# Nanobody design against a Streptomyces phosphopantetheine-binding protein

Target, a phosphopantetheine-binding protein from an unclassified Streptomyces: MSEPATNTAAHASAPLTRETLLTDIAEVLDEDPGNIGWDDDLLDVGLDSIRLMHLTVRWRAAGVDIALLDLATETTPGAWWDLIQAADGHRQEATTPPTP

Starting nanobody, numbered sequentially along its chain: DVQLVESGGGLVQPGGSLRLSCAASESLRNIQLIAWYRQGPGEQRELVAVIFGDDIAHYADSVKGRFTISRDNAKNMVYLLMSNLRPEDTAVYYCNRSASSPWGQGTQVTVSS

All structures here are models, and their effects on binding are predicted rather than measured.

## CDR2 and CDR1 beside target S49 and L43

What happens when the binder's CDR2 receives F52W and D54Y?

Result: The variant is a much poorer predicted binder. In the starting sequence, F52 rests against target D48, S49 and L52, while D54 grazes S49. The larger side chains may crowd this patch, but the variant has no reliable modelled pose to show it.

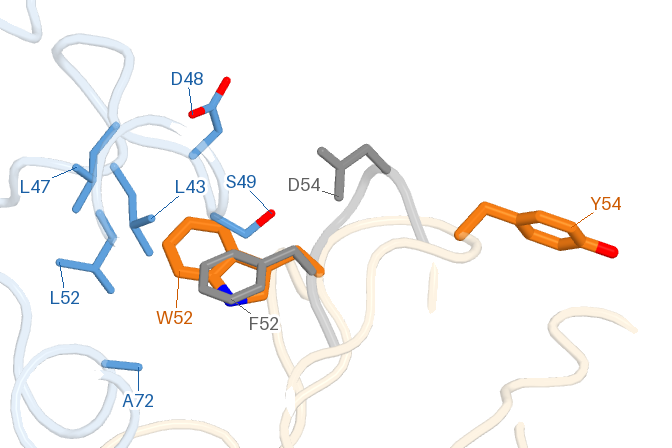
F52W and D54Y near target D48, S49 and L52, with old side chains gray, new ones orange and target residues blue. Each close-up shows one of several predicted models, with close polar atoms joined by dashes; the text goes by what most predictions agree on, which may be fewer bonds.

How does D54Y fare when paired with I56F?

Result: This pair makes a much poorer predicted binder. Both original residues lightly touch target S49, where two aromatic rings may be hard to accommodate. No dependable pose emerges.

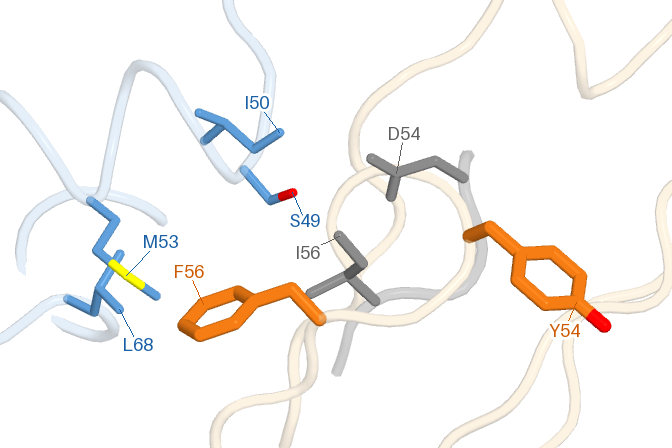
D54Y and I56F near target S49, I50 and M53.

What do Q32G and L33E do in CDR1?

Result: They give a much poorer predicted binder, with no trustworthy pose. Binder Q32 originally brushes target L43, and L33 lies against it. Glycine removes one side chain and glutamate brings charge to a hydrophobic contact, so either could be responsible.

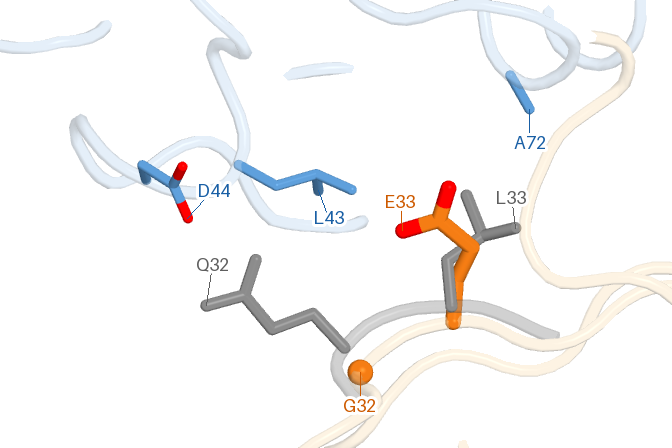
Q32G and L33E laid onto the earlier design's pose, near target L43, D44 and A72.

What if CDR2 takes F52S and H58W?

Result: The variant is a far poorer predicted binder. Serine probably cannot cover the target patch beneath F52, while tryptophan adds bulk where binder H58 meets target L68. Without a reliable pose, both explanations are tentative. The starting sequence remains the parent sequence, the one on which further variants are built.

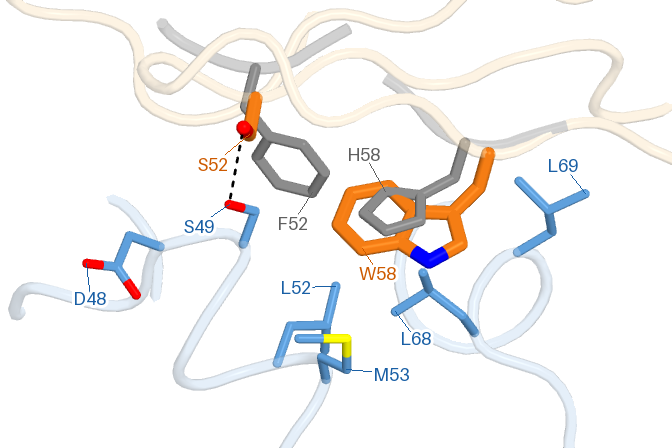
F52S and H58W near target D48, S49, L52 and L68.

## CDR3 and CDR1 around target D41, L43 and E74

What follows from D55N in CDR2 with S98K in CDR3?

Result: The variant is a better predicted binder and becomes the parent sequence. Binder S98 only skims target T73, whereas K98 forms a salt bridge with D41. Binder S100 also gains a hydrogen bond to target E74. Position 55 makes no consistent contact before or after, so the charge pairing is the likelier explanation, though it is not tested alone.

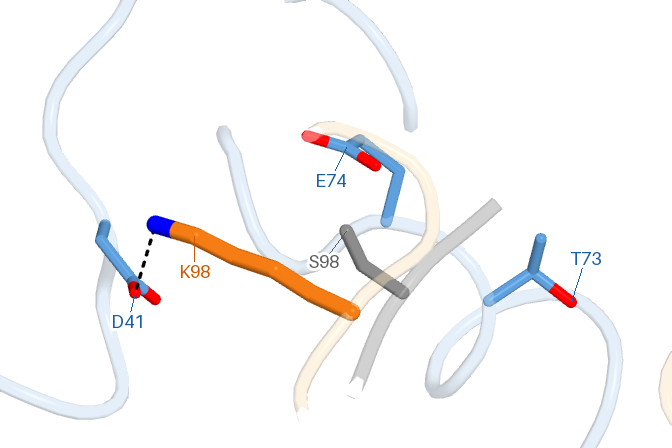
S98K near target D41, T73 and E74.

What comes of adding Q32K in CDR1 and I56V in CDR2?

Result: A better predicted binder emerges, and both substitutions enter the parent sequence. K32 keeps the glutamine's contact with target L43 and adds a hydrogen bond to its backbone. V56 sits against target S49 as isoleucine did, and binder A99 gains a backbone hydrogen bond to E74. The added bonds plausibly help.

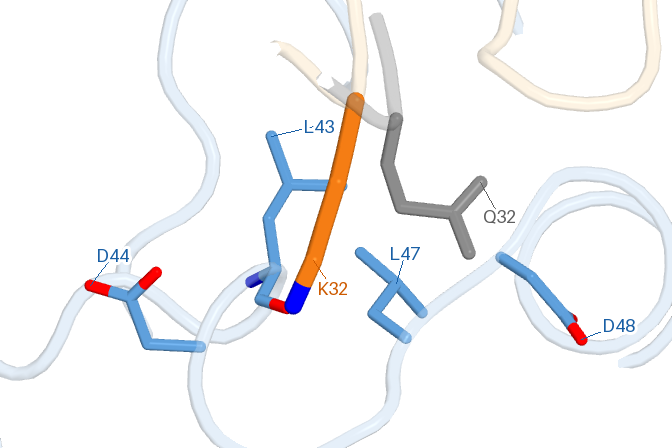
Q32K near target L43, D44, L47 and D48.

## The surface around target L68, L69 and A72

How do L33I in CDR1 and Y59M in CDR2 compare with the parent sequence?

Result: This is a much poorer predicted binder. L33 reaches both target L43 and A72, but I33 meets only L43, suggesting that the position of the side chain's branch matters. Both tyrosine and methionine at 59 make just glancing contact with target L69.

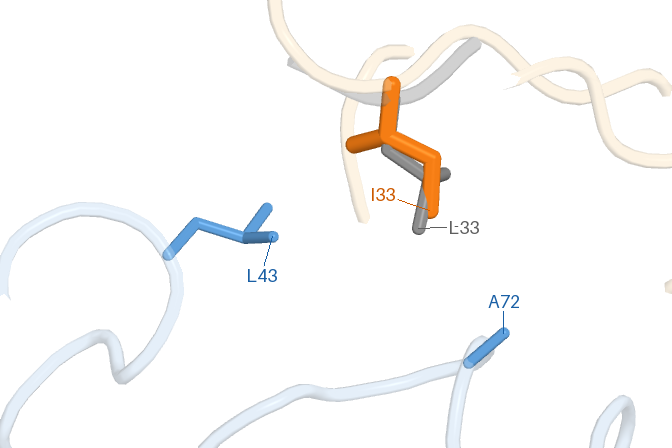
L33I near target L43 and A72.

What is the effect of V50Y and V56Q in CDR2?

Result: Together they yield a much poorer predicted binder. Y50 extends valine's contact with target L69 to L68 and A72, and Q56 adds a hydrogen bond to S49. Yet binder L33 loses A72, F52 loses L52, and A99 loses its backbone bond to E74. The bulky tyrosine may gain its contacts by displacing others.

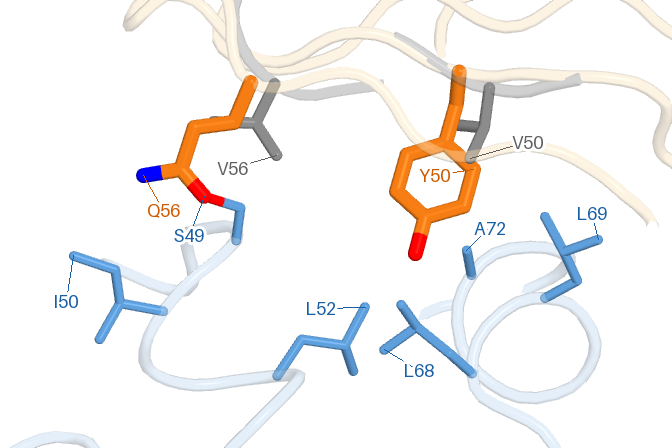
V50Y and V56Q near target S49, L68, L69 and A72.

What about H58I in CDR2 with K98H in CDR3?

Result: The variant is a poorer predicted binder. I58 keeps target L68 and adds L69, but binder V50 loses L69 and L33 loses A72. H98 offers target D41 a hydrogen bond in place of the salt bridge and gives up lysine's contact with E74. Shorter and usually neutral, histidine probably suits these acidic residues less well.

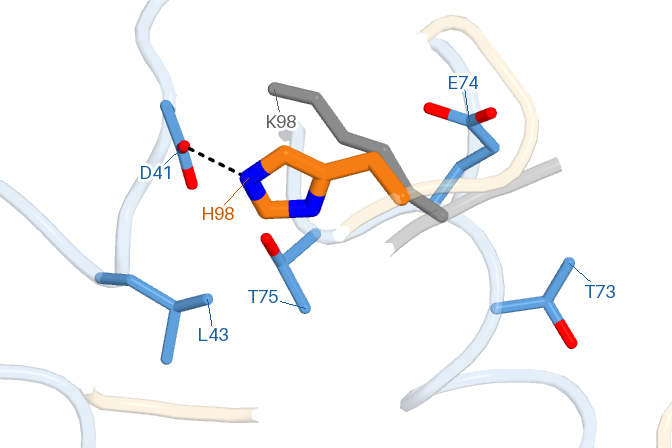
K98H near target D41, T73 and E74.

What happens with V50A and F52K in CDR2?

Result: A far poorer predicted binder results, and its pose is uncertain. Alanine offers less surface than valine to target L69. Lysine could in principle pair with target D48, but lacks the flat ring that spans D48, S49 and L52.

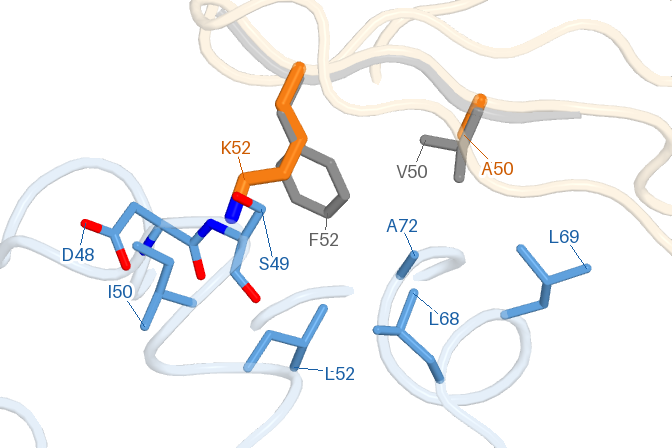
V50A and F52K laid onto the earlier design's pose, near target D48, S49, L52 and L69.

How does CDR2 respond to V50P and D54A?

Result: The variant is a much poorer predicted binder and cannot be placed with confidence. In the parent sequence, V50 touches target L69 and D54 hydrogen-bonds to S49. Alanine cannot make that side-chain bond, and proline may distort the binder's strand.

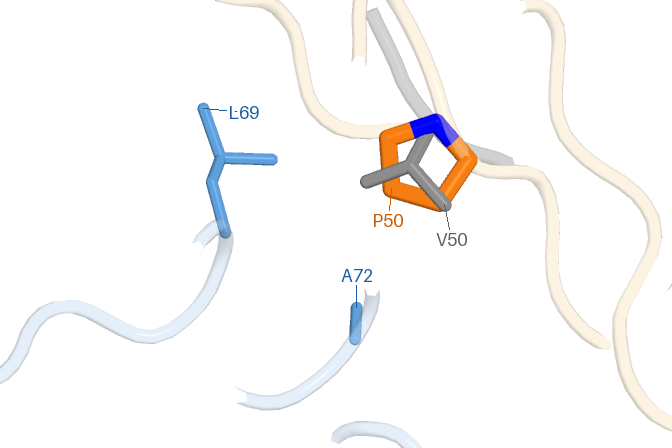
V50P near target L69 and A72.

## The loops facing target S49, A72, T73 and E74

What do H58Q in CDR2 and A99Y in CDR3 change?

Result: They make a poorer predicted binder. Q58 still meets target L68. Y99 retains alanine's backbone hydrogen bonds to T73 and E74 and also leans against T73. These contacts do not explain the decline.

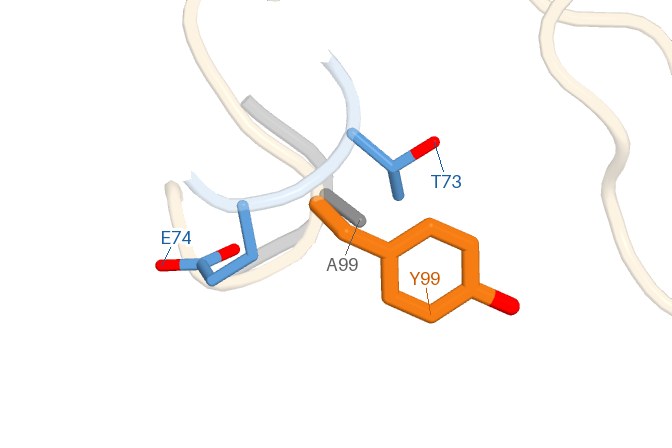
A99Y near target T73 and E74.

What if V56I restores the original CDR2 residue while S101A alters CDR3?

Result: This variant is a better predicted binder and takes over as the parent sequence. Both valine and isoleucine at 56 lie against target S49, and neither residue at 101 contacts the target consistently. The contacts leave the gain unexplained, and neither substitution can be credited alone.

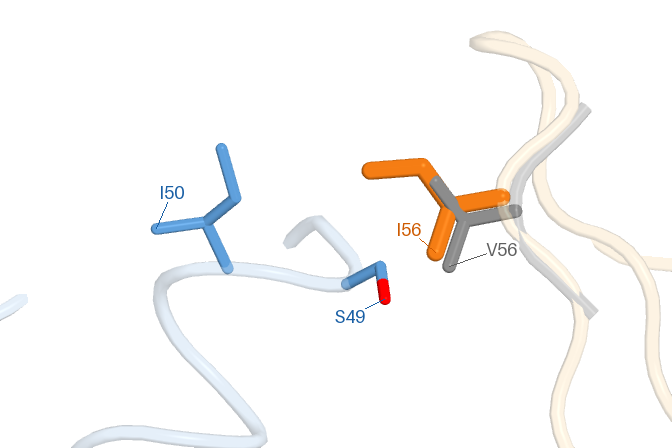
V56I near target S49 and I50.

How do F52N in CDR2 and S100N in CDR3 fare?

Result: The outcome is a much poorer predicted binder with no dependable pose. Asparagine replaces the ring over target D48, S49 and L52 with a small polar group. At 100, it may disturb serine's side-chain and backbone hydrogen bonds to target E74.

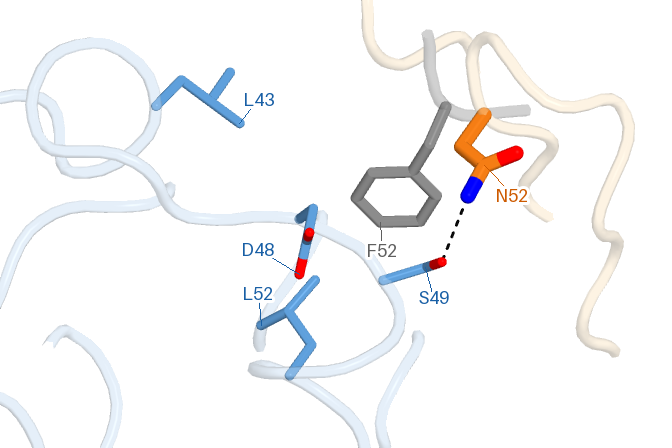
F52N near target D48, S49 and L52.

What follows from L33H in CDR1 and I56M in CDR2?

Result: This pairing is a much poorer predicted binder. H33 keeps target L43 and A72 and adds a hydrogen bond to the A72 backbone, while M56 still meets S49. In CDR3, K98 gains packing against D41 and A99 against T73, but A99 and S100 lose their backbone bonds to E74. A shift in that loop may outweigh the gains.

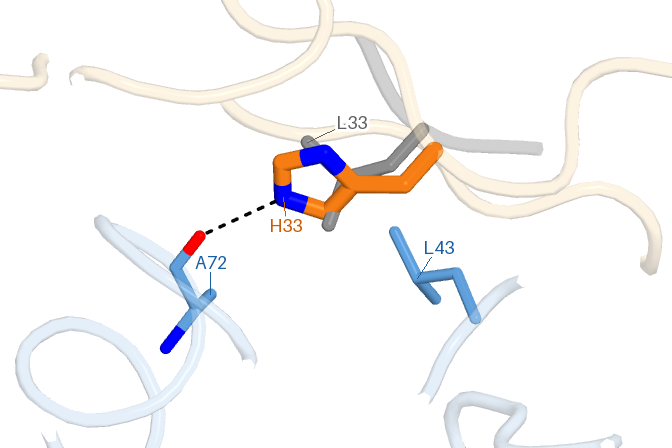
L33H near target L43 and A72.

What happens when L33P in CDR1 accompanies F52K in CDR2?

Result: The variant is a far poorer predicted binder and lacks a reliable pose. It replaces both the leucine bridging target L43 and A72 and the ring covering D48, S49 and L52, probably weakening two hydrophobic contacts at once.

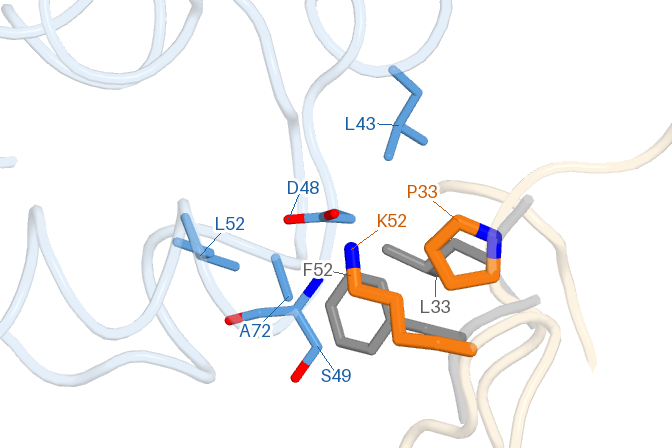
L33P and F52K laid onto the earlier design's pose, near target L43, D48, S49, L52 and A72.

## What the target asks of a binder

The best design carries Q32K, D55N, S98K and S101A. It is a much better predicted binder than the starting sequence, with a confidently modelled interface.

Its sequence: DVQLVESGGGLVQPGGSLRLSCAASESLRNIKLIAWYRQGPGEQRELVAVIFGDNIAHYADSVKGRFTISRDNAKNMVYLLMSNLRPEDTAVYYCNRKASAPWGQGTQVTVSS

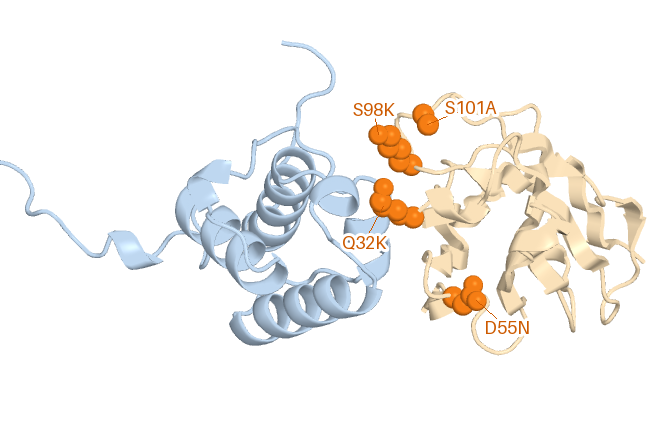
The final complex, with the target pale blue, the binder pale orange and side chains that differ from the start as orange spheres.

The predictions favor a closely fitted, largely hydrophobic core: binder L33 against target L43 and A72, V50 against L69, F52 over D48, S49 and L52, and framework L47 against L69 and T73. Around it, binder K32 meets target L43, I56 meets S49 and H58 meets L68.

In CDR3, they favor a long, positively charged side chain at 98, pairing with target D41 and resting against E74. The small binder residues A99 and S100 supply hydrogen bonds, A99 through its backbone to T73 and E74, and S100 through both backbone and side chain to E74.

The changes to avoid appear to be those that alter the core's shape or polarity, or buy new contacts at the cost of the bonds to E74. Every variant substituted at binder position 33, 50, 52 or 54 is a much poorer predicted binder, although each carries two substitutions, so no single one is shown to be the cause.